Scientist: The binder covers a stretch of beta sheet and its neighbouring loops on a DUF3224 domain-containing protein from Mycobacteriaceae. It is a minibinder of 66 residues.

The target sequence is MTTQINALFEIASWDETPFEDGDSEGDEETKLTEALVKKRYSGDIDATSTTKWLMAYAPDKSATYVGVEHVTGIVGGRRGGLVLMHDGKFTDGVATAVIRVVSGTGELAGATGSGTFRADPAGSVVLDLDG

The starting binder is QRKRFRVKIEAPGISVPDIFRLRWLLLNDDEDEDITIKSDGDGGPDSAARAAARLIARLERRRRRQ

A model of the two together, with the target as the first chain:
């Protein structure tokens, strides 16, 4: 059975640094960072999370990012943890990502599924959980 | 050796798009600067979101002058 989970989030903290040493030659190069991001969810998710993203900022002001997120709390009425994988981009003022459910714990043990992340500027996540 | 272009935000209310914009501007600014944005307690004169917006606007103005 697939259950659709709809949640909003706010950023609780964001700690981002470049991870390459060296001289940046201005606006024409892709710049690389890593970010540790903590979120607070509301709606169908009542939880907090920690996300590690790797970021690539392009000269045209867009970005590509990938990472993993660990959600802890209540997801669709089930208490436990959920690990999500993100594959995303920032273009034209909107951040989006495809989400894959990696694993679950507690009442979410054995969870699989997919979802989407979006911020435009309001932040939201939709998950489709199997089992 | 310089990892000082850190952006650290410890306050709610700043949107993900604004953080991406700020990060890009700082990576492509010719000043070396770490940025920290924190809540100032009971909501003082500036919120973190307004502080980020002002910084974004300042950095964008600087780039237009180049």
């Amino acid at each position: 059975m697939t259950t659709q989970i709809n949640a909003l989030f706010e950023i609780a903290s964001w700690d981002e640094t470049p991870f390459e040493d060296g001289d940046s030659e201005g606006d024409e190069e892709t710049k690389l960072t890593e970010a540790l991001v903590k979120k607070r969810y509301s709606g169908d998710i009542d939880a907090t999370s920690t996300t590690k993203w790797l970021m690539a900022y392009a000269p045209d002001k867009s970005a590509t990012y990938v990472g993993v997120e660990h959600v802890t709390g209540i997801v669709g009425g089930r208490r436990g943890g959920l690990v999500l994988m993100h594959d995303g981009k920032f273009t034209d003022g909107v951040a989006t990502a495809v989400i894959r459910v990696v694993s679950g714990t507690g009442e979410l043990a054995g969870a699989t599924g997919s979802g989407t992340f979006r911020a435009d500027p309001a932040g939201s996540v939709v998950l489709d959980l199997d089992g | 050796q310089r990892k000082r272009f850190r952006v650290k935000i410890e306050a709610p209310g700043i949107s993900v798009p604004d953080i991406f914009r700020l990060r890009w501007l700082l990576l492509n600014d010719d000043e070396d600067e770490d940025i920290t944005i924190k809540s100032d307690g009971d909501g003082g004169p500036d919120s973190a979101a307004r502080a980020a917006a002002r910084l974004i606007a300042r950095l964008e103005r600087r780039r237009r002058r180049q």

How do they meet?

Colleague: The binder's first strand pairs with the target backbone at W14 and E16, while its first helix lies across target W14, Y57 and F90. All structures and effects here are computed predictions, with no binding measurements behind them.

Scientist: What does P17→A do in that helix?

Colleague: It is predicted to be strongly deleterious. The proline nestles against target F90, G93, A119 and P121, and with alanine the binder cannot be placed reliably. The ring's shape or rigidity probably matters.

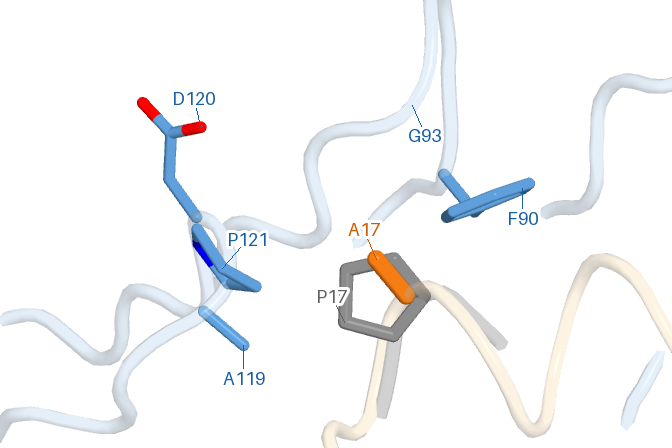
P17→A, with the old side chain gray, the new one orange, and target F90, G93, A119 and P121 blue. These views use one predicted model apiece and draw its polar contacts as dashes; the text counts only contacts that most of the models share.

Scientist: And E10→Y + W24→E?

Colleague: That scores far below the start, with no dependable binding arrangement. Binder E10, in a loop, only grazes target A12 and S13, whereas helical W24 rests on target Y57 and K61 and hydrogen-bonds to the A58 backbone. Losing tryptophan is a plausible cause, but neither replacement is isolated.

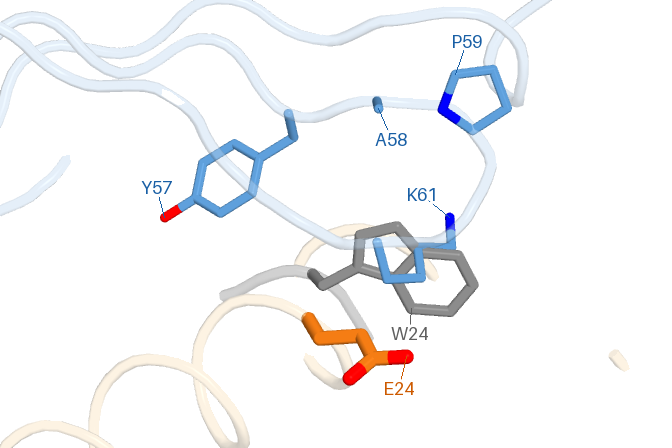
W24→E beside target Y57, A58 and K61.

Scientist: What about R23→Y + N28→W, both in the first helix?

Colleague: The pair is predicted to be neutral. Tyrosine keeps arginine's contacts with target E16 and Y57 and adds W14. Tryptophan trades a hydrogen bond to target K31 for one to the D27 backbone, and spreads over Y57, A58 and P59. More contact brings no evident gain, so the start remains the current lead.

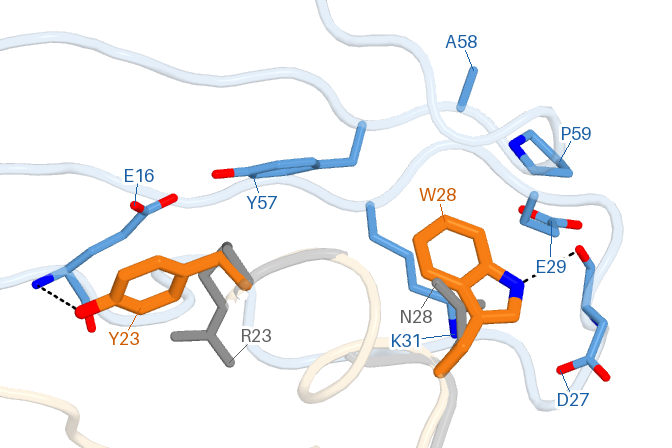
R23→Y + N28→W among target E16, D27, K31 and Y57.

Scientist: How does W24→F fare?

Colleague: It scores below the current lead. Phenylalanine still meets target Y57 and K61 and reaches S62 and F90, but lacks the ring NH to bond with the A58 backbone. That loss may explain the drop, along with lost packing at binder P17, I19 and L27.

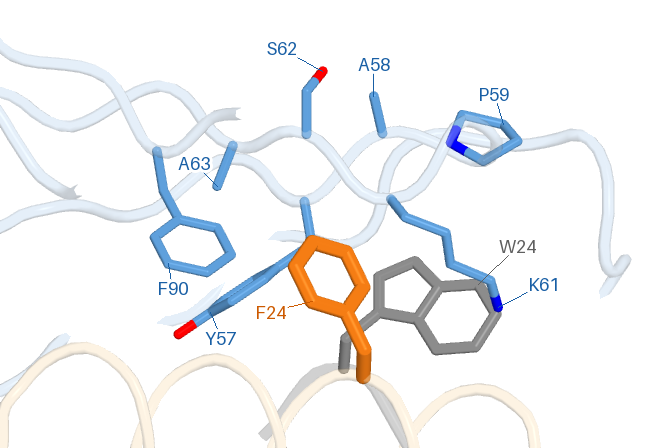
W24→F near target Y57, A58, K61 and F90.

Scientist: And P17→A + R23→K?

Colleague: Strongly deleterious, by prediction. Lysine forms a salt bridge with target E16 and a hydrogen bond to Y57, but alanine retains only target P121, and binder F20 loses target Y57, A63 and Y65. Given its effect alone, P17→A could account for this.

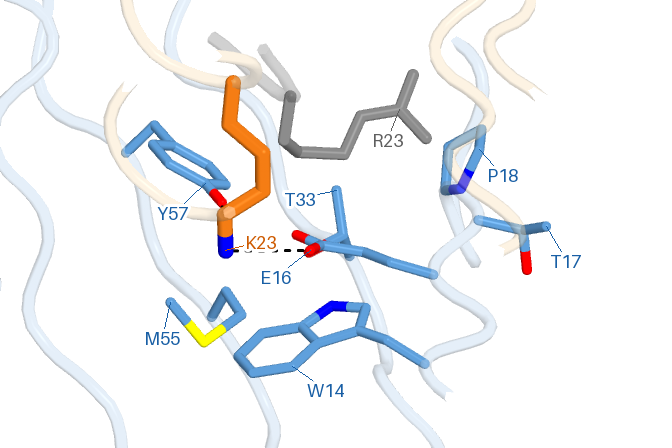
R23→K beside target E16 and Y57.

Scientist: What happens with I9→L + P12→E?

Colleague: This variant scores below the current lead. Leucine packs against target I11 and W14, but the strand's backbone hydrogen bond to W14 disappears. In the binder loop, glutamate replaces a lightly touching proline and brings negative charge near target E10. Either weaker strand pairing or repulsion could be responsible.

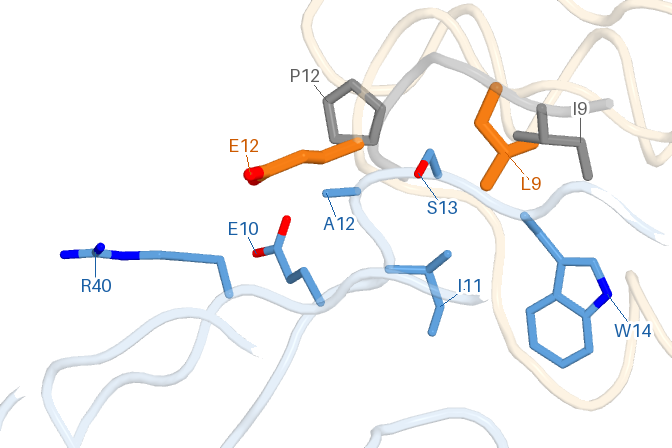
I9→L + P12→E near target E10, I11 and W14.

Scientist: And E10→I + P17→I?

Colleague: It scores far below the current lead. No trustworthy placement emerges, so there are no new contacts to read. Binder E10 has little contact to lose, which suggests, without proving, that isoleucine cannot stand in for proline against target F90 and P121.

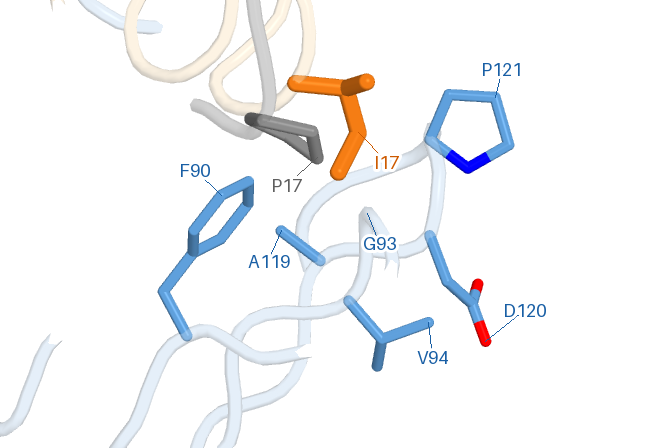
P17→I beside target F90, G93, A119 and P121.

Scientist: What about Q1→S + I14→V?

Colleague: That is predicted to be beneficial, and it becomes the current lead. Both positions lie in binder loops. Position 1 has no persistent target contact before or after, and position 14 just brushes target I11 either way. The contacts don't explain the gain.

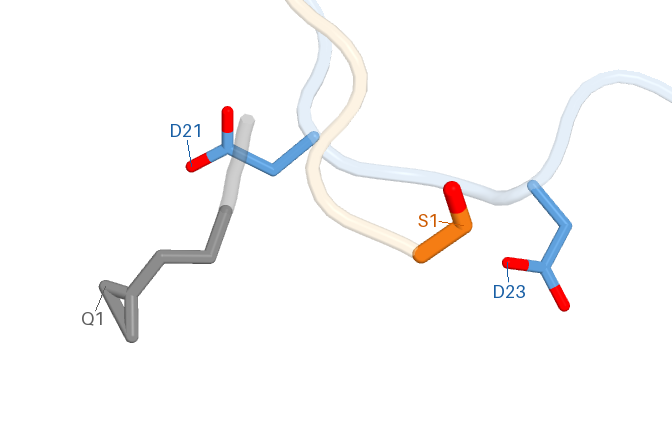
Q1→S near target D21 and D23, with the old binder superimposed on the new pose.

Scientist: With those carried forward, what does F5→Y do?

Colleague: It scores level with the current lead and is not kept. Either ring on the binder's first strand only skims target E16, T17 and P18, so the hydroxyl seems to add little.

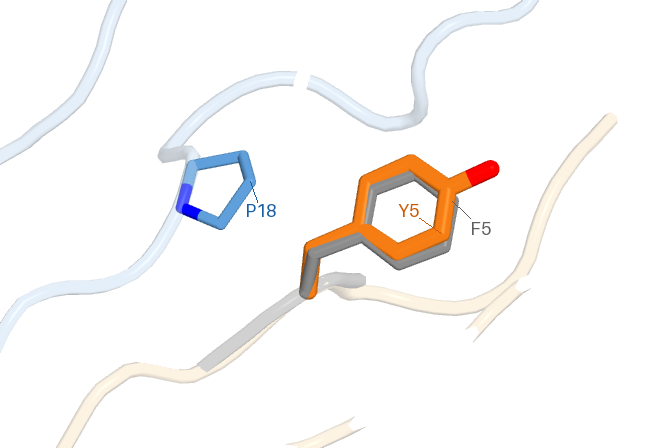
F5→Y beside target P18.

Scientist: And R23→S?

Colleague: It scores far above the current lead and takes its place. Arginine hydrogen-bonds to the backbone of target E16; serine also bonds to E16 and stays against Y57, while binder F5 gains target T33. A small polar residue may let the helix settle more comfortably, though these modest contact changes hardly explain the size of the effect.

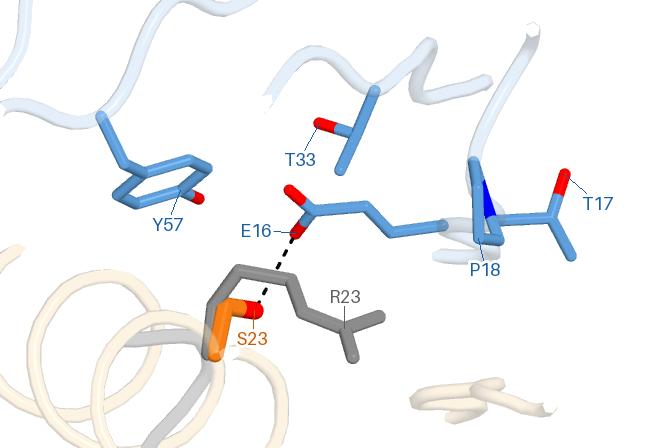
R23→S among target E16, T33 and Y57.

Scientist: How about F5→Y + L55→A?

Colleague: The prediction is neutral, and neither is kept. Tyrosine covers target P18 and T33 just as phenylalanine now does. Position 55, in the binder's second helix, makes no lasting target contact with either side chain.

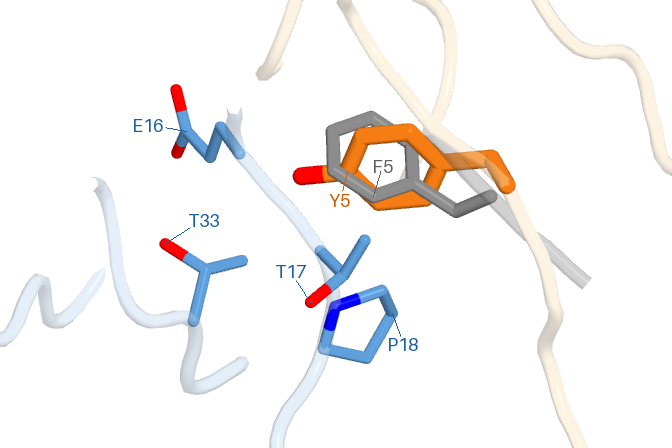
F5→Y near target P18 and T33.

Scientist: And R6→A + V7→I, on the first strand?

Colleague: Also predicted to be neutral, so the current lead stands. Alanine gives up the salt bridge to target D15, isoleucine preserves the backbone pairing with E16, and binder S23 gains a hydrogen bond to target Y57. The salt bridge appears dispensable in this setting.

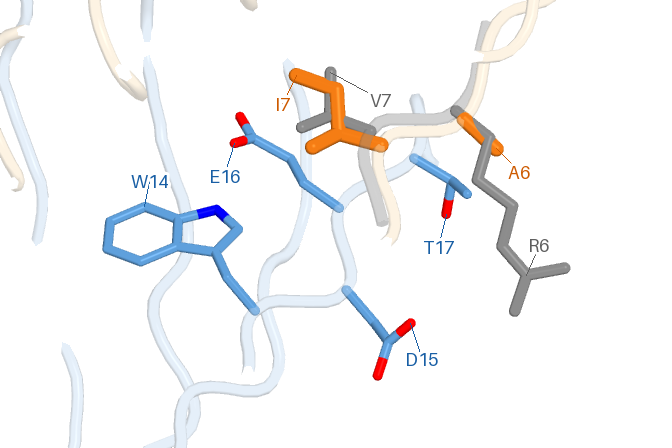
R6→A + V7→I along target D15, E16 and T17.

Scientist: What does W24→D + L27→S do?

Colleague: It is predicted to be deleterious. Aspartate still touches target Y57 and K61 and makes a backbone hydrogen bond to K31, but the A58 bond is gone. Serine gives up leucine's packing against target K31, T33 and Y57, and binder N28 loses its bond to K31. This part of the helix may prefer less polar side chains, though the replacements' effects can't be separated.

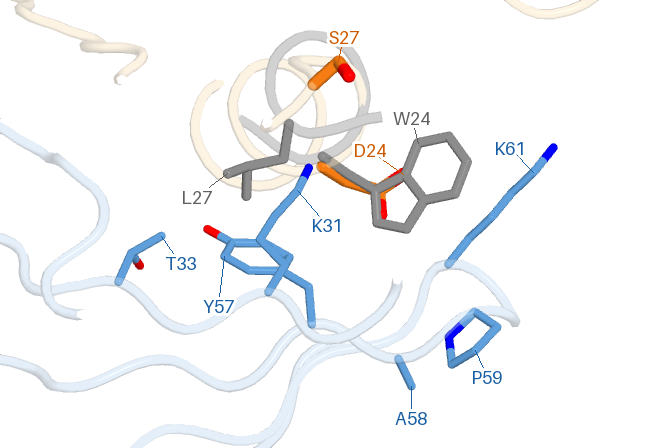
W24→D + L27→S near target K31, T33, Y57 and K61.

Scientist: And V7→L?

Colleague: It scores about the same as the current lead, which stays. The hydrogen bond to target E16 runs between backbones, and leucine supplies it as valine does.

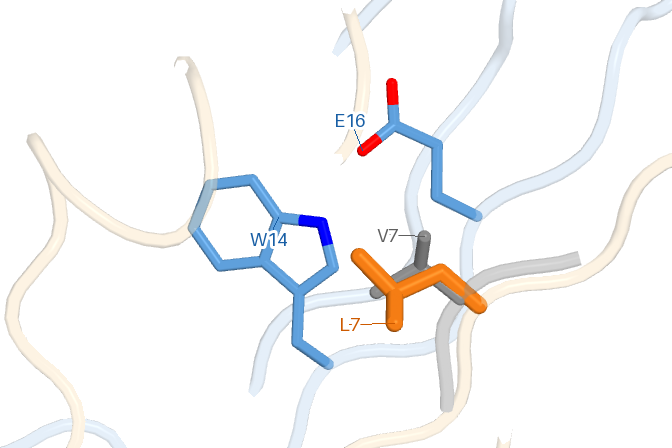
V7→L beside target W14 and E16.

Scientist: What about R6→A + L27→K?

Colleague: This one scores below the current lead. The salt bridge to target D15 goes, lysine finds no steady partner, and binder N28 loses its bond to target K31, although binder F5 and S23 pick up contacts there. Since R6→A is tolerated alongside V7→I, suspicion falls on lysine, whose charge may sit poorly near target K31.

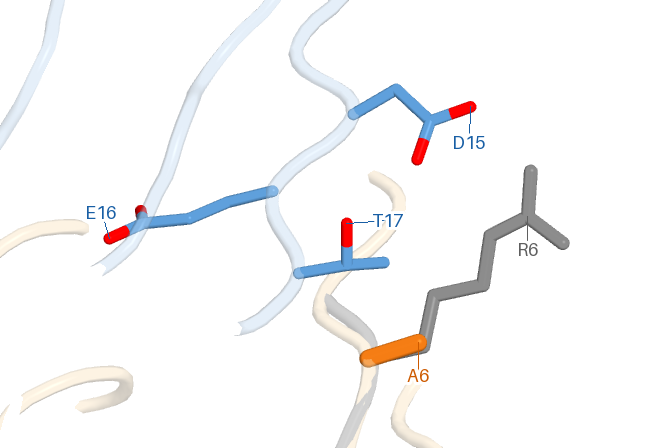
R6→A beside target D15, E16 and T17.

Scientist: And V7→L + L27→A?

Colleague: The pair is predicted to be beneficial and is kept. Leucine maintains the backbone bond to target E16, while alanine retains target K31 but leaves T33 and Y57. Target W14 gains contact with binder F20 and loses it with V16. V7→L alone is neutral, which points to L27→A, at least in this combination. A small, nonpolar, helix-favoring residue may seat the helix better.

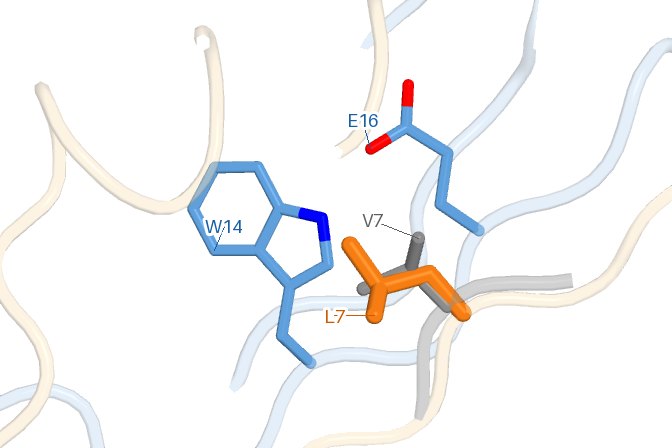
V7→L next to target W14 and E16.

Scientist: Which design comes out best overall?

Colleague: The one carrying Q1→S + V7→L + I14→V + R23→S + L27→A. It scores far above the start, with a confidently predicted interface.

Its sequence is SRKRFRLKIEAPGVSVPDIFRLSWLLANDDEDEDITIKSDGDGGPDSAARAAARLIARLERRRRRQ

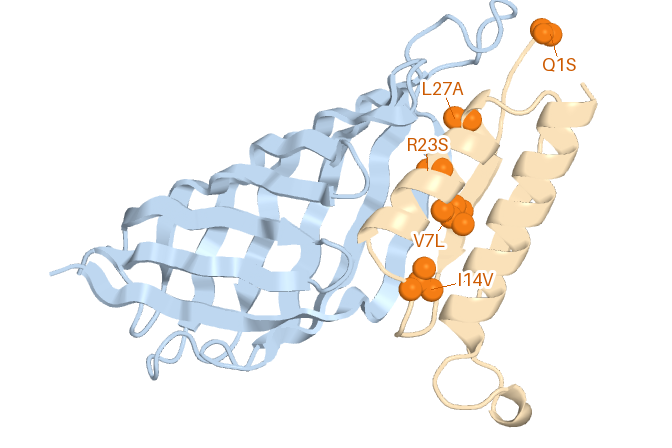
The whole final complex, with the target pale blue, the binder pale orange and the replaced side chains as orange spheres.

Scientist: So what does this target want from a binder?

Colleague: The predictions favor a paired strand beside a largely hydrophobic helix face. Binder positions 7 and 9 bond to the backbone of target E16 and W14; position 7 accepts valine, isoleucine or leucine, while 9 is safest as isoleucine. Binder V16, I19 and F20 cover the patch around target I11, W14 and F90, though no variant tests them. Proline is favored at binder position 17, and tryptophan at 24, where it both packs and hydrogen-bonds. Small residues do best at 23 and 27: serine toward target E16, and alanine against target K31.

The predictions discourage replacing binder P17 or W24. Less certainly, since the evidence comes from paired replacements, they also discourage serine or lysine at 27 and an acidic residue at 12, near target E10.